# Designing a minibinder for a Tubulinosematidae ADF-H domain-containing protein

Target, an ADF-H domain-containing protein from Tubulinosematidae: MSQGAAGFPQCKAITDQVRIRKKFYFIFTIDPVNPLTYVAMKIRENDIQKKARDIIDKEDAVKVFLEMKNQIKKEQGCFIVYDFPFYSEDRFLGNVLCLFSYIPENVSVLSKVAFSRASLDLPDQLGVAKHIQFHSVKDLDYSEIHKCISSLKRN

Starting minibinder: SEEEKKRKEKINKQIQDLMKLITLEEAIMVYVILLDYLKNPGLFSPTELEFDKLFAEKVKAYIEYFAKTGGKSPFDFLKQ

All structures and binding outcomes here are computed predictions, with no measurements behind them.

## Target R117 and the helix 1 face

Problem: Binder D52, on helix 3, forms a salt bridge with target R117. Would D52->H give a stronger or weaker predicted binder?

Solution: Stronger, as modelled. H52 hydrogen-bonds to R117 and rests against it, although binder E48 loses its own salt bridge there. A neutral polar partner may suit this spot. This design becomes the template, the best so far, on which further mutations are made.

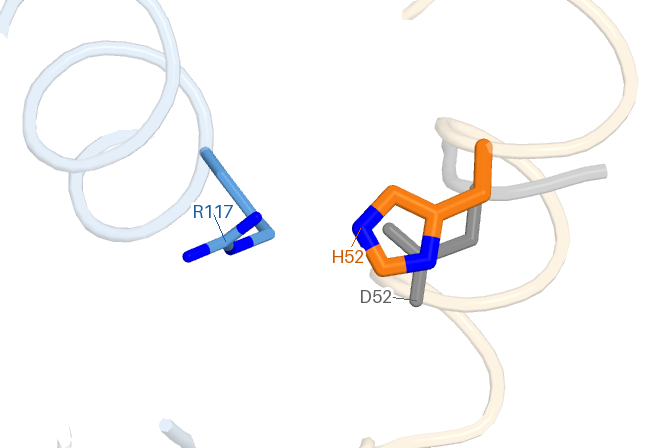
D52->H beside target R117, with the old side chain gray, the new one orange and target residues blue. Dashes in these pictures mark polar contacts in a single prediction; some don't hold up in repeat predictions, and the text doesn't count them.

Problem: Binder L18 touches target K112 and S116, V30 touches V109, F44 touches R117, and E48 touches M1, S2 and R117. Is L18->R + V30->S + F44->V + E48->K worth synthesizing for tighter binding?

Solution: No, predicted binding is far worse. The binder shifts position, with R18 and S30 reaching target P32 to N34, while V44 and K48 disengage. Lost hydrophobic packing may contribute, but no single mutation can be blamed.

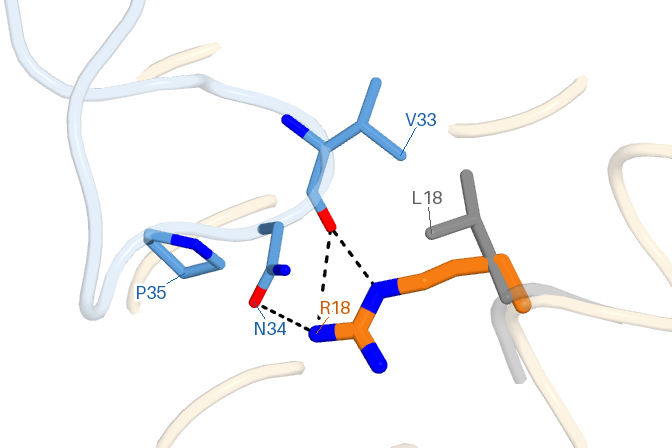
L18->R near target V33, N34 and P35, with the old binder overlaid on the variant's pose.

Problem: Binder I11, on helix 1, rests against target L120. Would I11->Y likely compromise the binder's hold?

Solution: Yes, severely in the prediction, which finds no reliable binding arrangement. The aromatic ring is probably too bulky here.

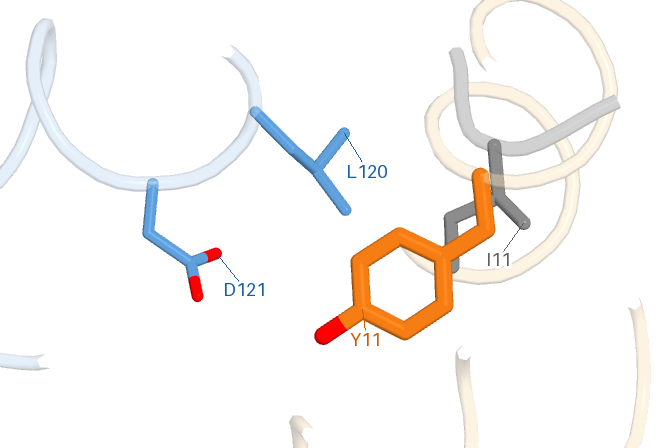
I11->Y beside target L120 and D121.

## Helices 2 and 3 and the outer surface

Problem: Binder M29, on helix 2, lies against target V109. Would M29->E strengthen or weaken predicted binding?

Solution: Neither; it is computed to be comparable, so the template stays. E29 still meets V109, presumably through its carbon stem.

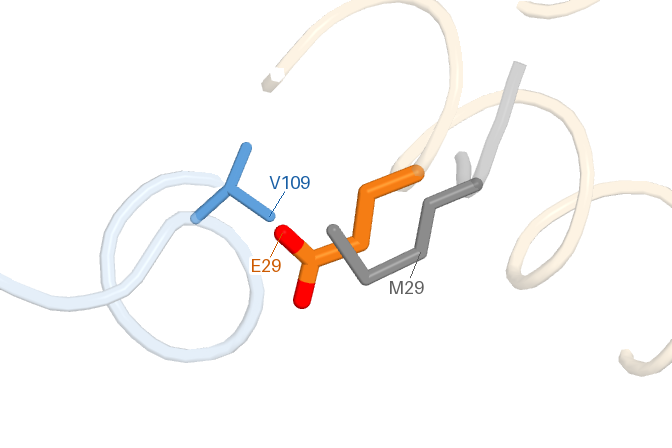
M29->E beside target V109.

Problem: Binder E50, on helix 3, has no lasting target contact. Is E50->L worth making for tighter binding?

Solution: Probably not; predicted binding looks unchanged. L50 also stays clear of the target and is not kept.

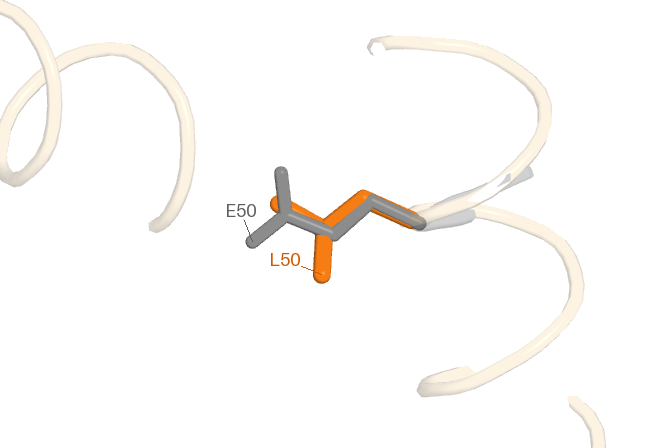
E50->L, with no target residue near enough to draw.

Problem: Binder E48, on helix 3, hydrogen-bonds to the backbone of target M1 and S2 and touches M1 and R117, but lies near the like-charged D121. Would E48->Y loosen the hold?

Solution: Yes, the predicted loss is large. Y48 touches only R117, and binder S45 loses its hydrogen bond to target D121. Glutamate's backbone bonds apparently outweigh any repulsion.

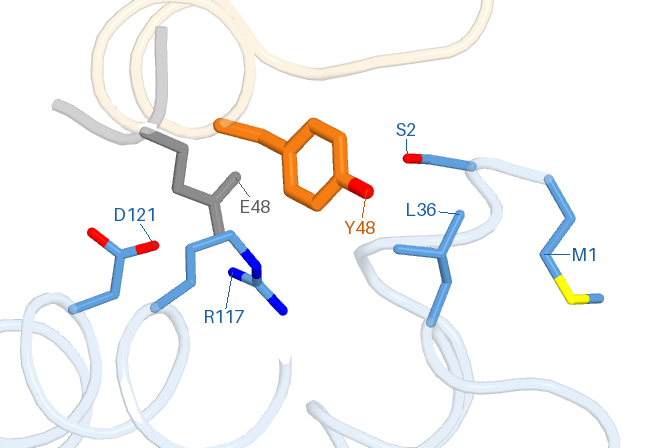
E48->Y among target M1, S2, L36, R117 and D121.

Problem: Binder K79, on helix 4, lies off the interface. Would you expect K79->A to bind more strongly or more weakly?

Solution: Neither, by prediction. A79 makes no steady contact either, and the template stands.

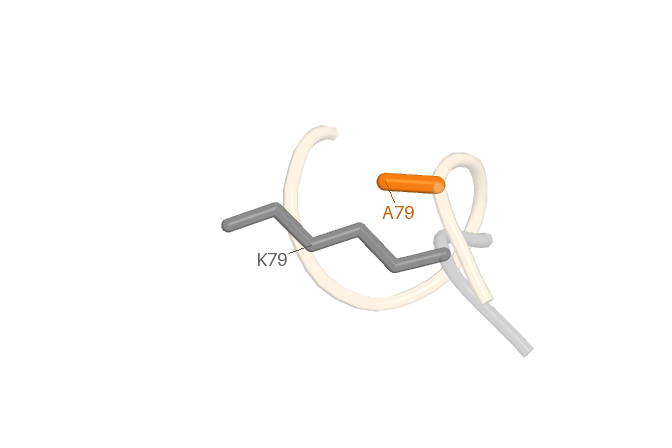
K79->A, with no target residue within drawing range.

Problem: Binder E64, on helix 3, does not engage the target. Does E64->A merit synthesis for tighter binding?

Solution: Probably not; modelled binding is similar. A64 is likewise uninvolved and is not adopted.

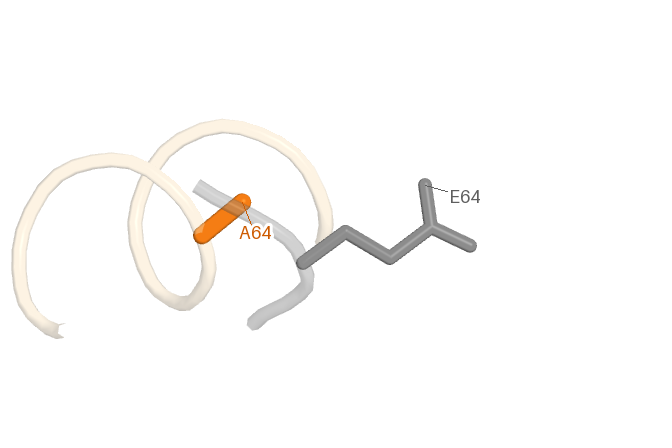
E64->A, with no target residue close enough to show.

Problem: Binder M29 leans on target V109. Would M29->I compromise the hold?

Solution: Unlikely; the predicted hold stays about the same, and the template is retained. I29 only grazes V109, while binder V30 gains contact with target V113, perhaps compensating.

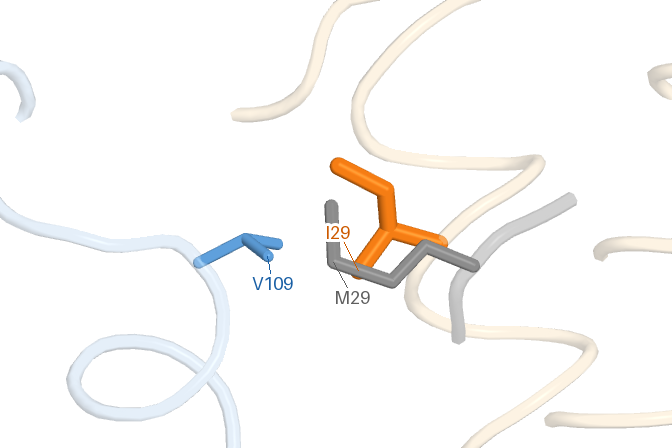
M29->I beside target V109.

## Around target S116, R117 and L120

Problem: Binder Q14 hydrogen-bonds to target Q133 and the S116 backbone, while I22, I33 and F55 meet target V109, L110 and, faintly, V113. Is Q14->R + I22->N + I33->T + F55->K a stronger or weaker predicted binder?

Solution: Much weaker, with no dependable placement in the model. Making these hydrophobic side chains polar while replacing Q14 plausibly removes too much support, though the effects cannot be separated.

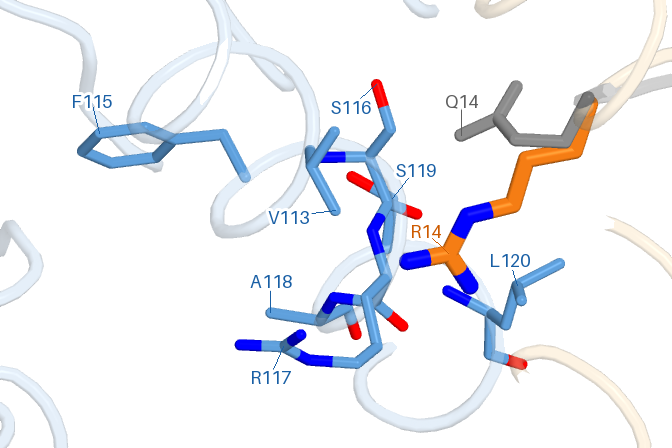
Q14->R overlaid on the template's pose, near target V113, S116, R117 and L120.

Problem: Binder H52 hydrogen-bonds to target R117 and rests against it. Is H52->N worth synthesizing for a tighter grip?

Solution: Probably not; predicted binding is comparable, so H52 stays. N52 keeps the hydrogen bond, suggesting that a neutral polar group suffices without the ring.

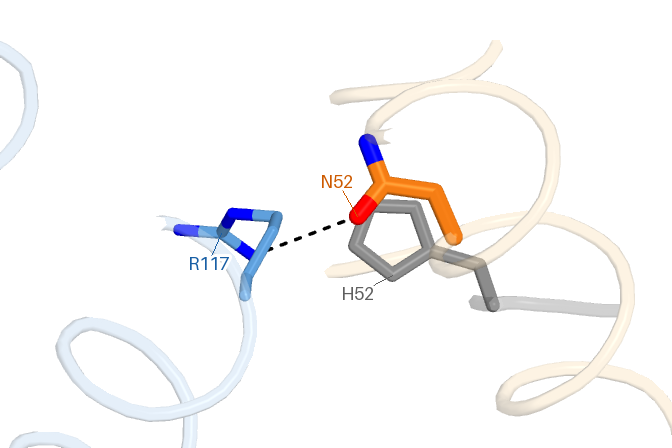
H52->N beside target R117.

Problem: Binder K10, on helix 1, touches target L120 and hydrogen-bonds to its backbone. Would K10->L undermine the hold?

Solution: Unlikely; the computed hold is much the same. L10 merely brushes L120, so the lost bond seems dispensable. The template keeps K10.

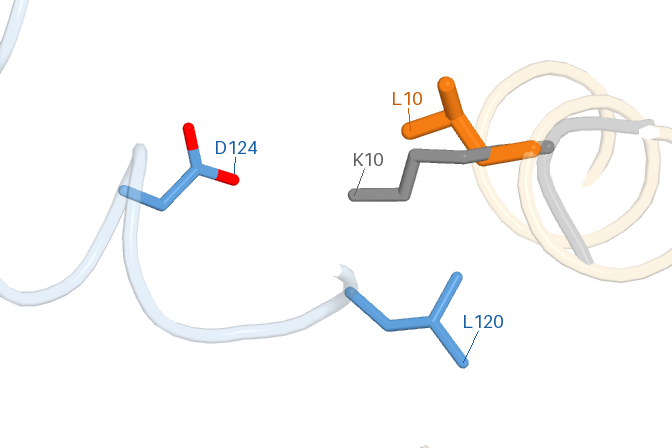
K10->L near target L120 and D124.

Problem: Binder L18, on helix 1, sits against target K112 and S116. Would L18->Q make predicted binding stronger or weaker?

Solution: Far weaker, in the model. Q18 gains a hydrogen bond to S116 but loses contact with K112. That bond probably cannot repay the cost of pulling a polar amide out of water.

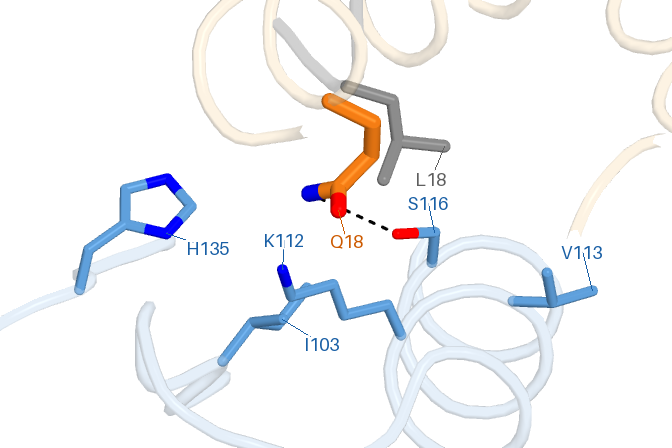
L18->Q among target I103, K112, V113, S116 and H135.

## Across the helices and loops

Problem: Binder L18 contacts target K112 and S116, while on helix 2, M29 and V30 meet target V109 and Y37 grazes R117. Is L18->M + M29->E + V30->A + Y37->D worth synthesizing for tighter binding?

Solution: Yes, likely; it is predicted to bind better and becomes the template. D37 forms a salt bridge with R117, M18 and E29 preserve their positions' contacts, and A30 only skims V109. Binder D17 gains hydrogen bonds to target Q133 and H135, and binder L21 reaches target I103. The new polar pairings may explain the gain, but only M29->E has been tried alone, with no clear effect.

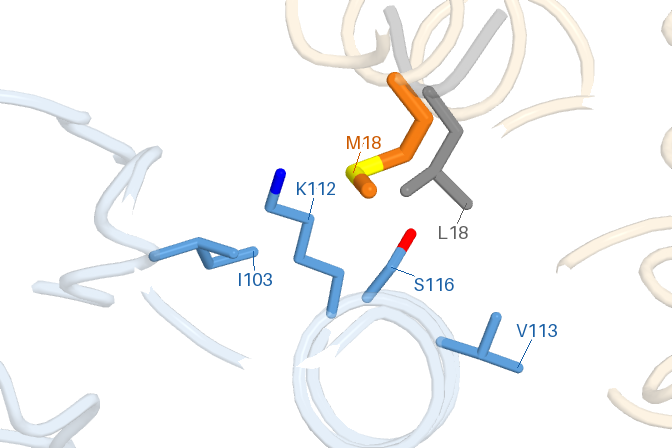
L18->M among target I103, K112, V113 and S116.

Problem: Binder I22 and A30 lightly touch target K112 and V109 respectively, while F44 and E48 both contact target M1 and R117. Would I22->V + A30->K + F44->M + E48->M compromise the hold?

Solution: Yes, predicted binding falls sharply, and no trustworthy complex emerges. Methionine cannot replace the E48 hydrogen bond and K30 may crowd the interface, though neither cause is isolated.

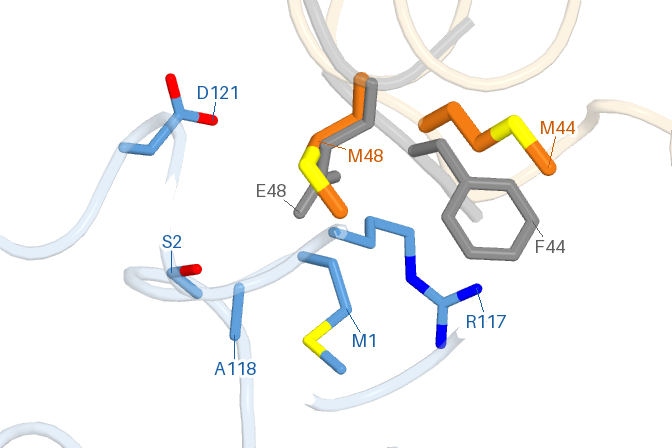
E48->M + F44->M overlaid on the template's pose, near target M1, S2, R117 and D121.

Problem: Binder D17 bonds to target Q133 and H135; L21 nestles among target I103, E105, K112 and H135; E29 meets V109; and F51 covers S116, R117 and L120. Would D17->Q + L21->R + E29->M + F51->D strengthen or weaken predicted binding?

Solution: It is predicted to weaken greatly, leaving no well-defined docking. Putting charges at the packed positions 21 and 51 is a plausible cause.

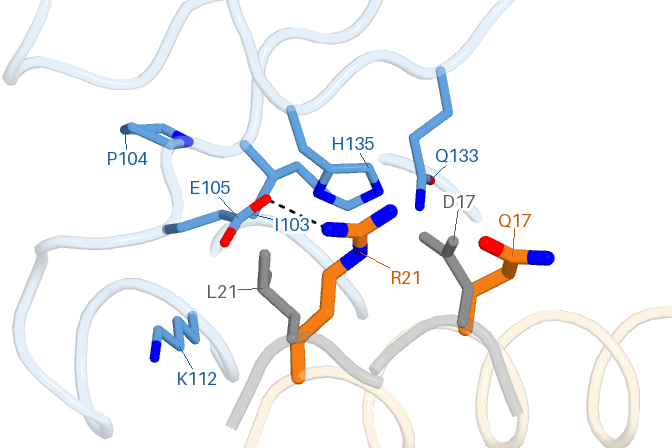
L21->R + D17->Q near target I103, E105, K112, Q133 and H135.

Problem: Binder I33 touches target V109 and L110, loop residue L43 grazes target M1, and F44 and E48 contact M1 and R117. Is I33->L + L43->E + F44->V + E48->K worth making for tighter binding?

Solution: No, it is expected to bind far worse. L33 retains L110, but E43 and V44 lack steady contacts, and K48 scarcely reaches target R117 and D121. Releasing the M1 and R117 patch probably contributes.

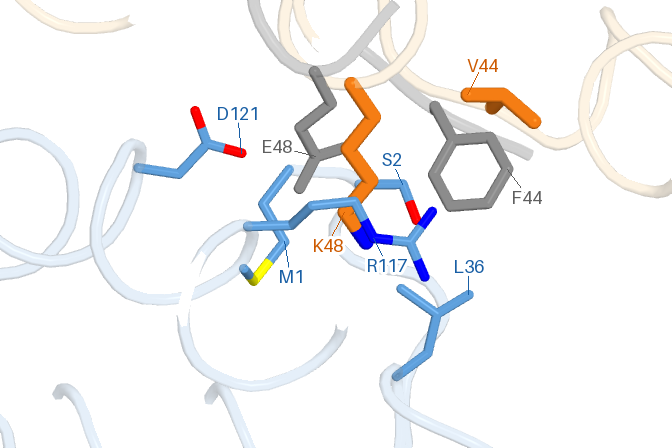
E48->K + F44->V near target M1, S2, L36, R117 and D121.

Problem: Binder I11 and F55 graze target L120 and V113 respectively, M18 meets target K112 and S116, and loop residue K72 has no steady partner. Would I11->V + M18->L + F55->L + K72->G loosen the hold?

Solution: Unlikely; the predicted hold is comparable, and the template stays. V11 meets L120, L18 meets K112 and V113, and L55 and G72 make no lasting contact. These mostly conservative swaps seem tolerated, even though binder D17 loses its hydrogen bonds.

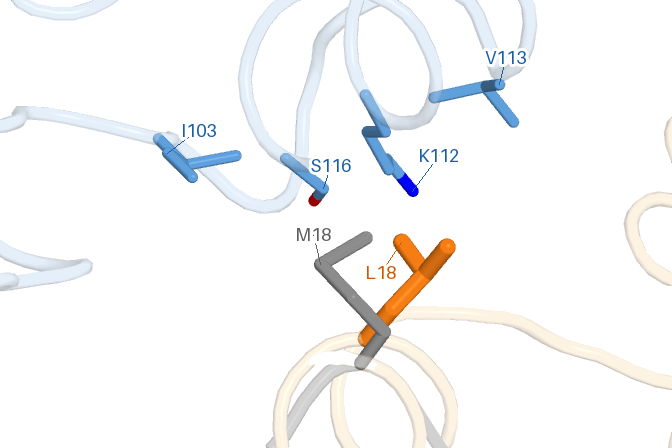
M18->L among target I103, K112, V113 and S116.

## The whole interface

The best design carries L18->M + M29->E + V30->A + Y37->D + D52->H. Its interface is confidently modelled, and it is predicted to bind far better than the starting minibinder.

Final sequence: SEEEKKRKEKINKQIQDMMKLITLEEAIEAYVILLDDLKNPGLFSPTELEFHKLFAEKVKAYIEYFAKTGGKSPFDFLKQ

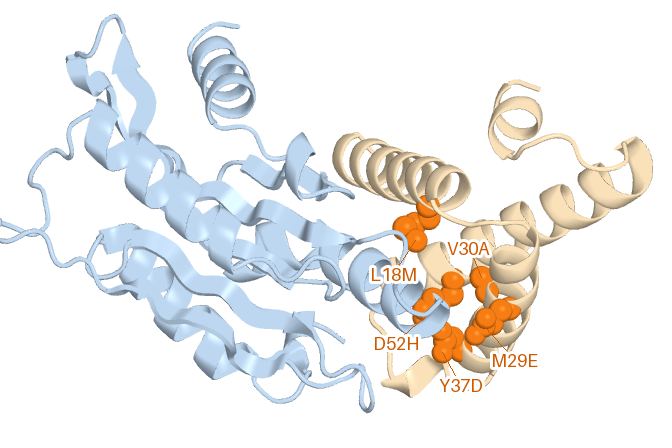
The final complex, with the target pale blue, the binder pale orange and side chains that differ from the start as orange spheres.

The predictions favor hydrophobic cover along the target's helical surface from V109 to L120. Binder position 18 suits leucine or methionine, and position 11 a compact isoleucine or valine. Binder L21, I33, F44 and F51 supply further packing, although they are changed only alongside other mutations.

Around target R117, the models prefer a neutral hydrogen-bonding histidine or asparagine at binder position 52, and glutamate at 48, which also holds the target's M1 backbone. The best design adds a salt bridge from binder D37 to R117, while binder Q14 and S45 hydrogen-bond to target Q133 and D121 respectively.

The mutations tried singly at binder positions 10, 29, 50, 64 and 79 make little predicted difference. The predictions argue against a bulky ring at 11, a polar side chain at 18, replacing E48, and making several hydrophobic contacts polar at once.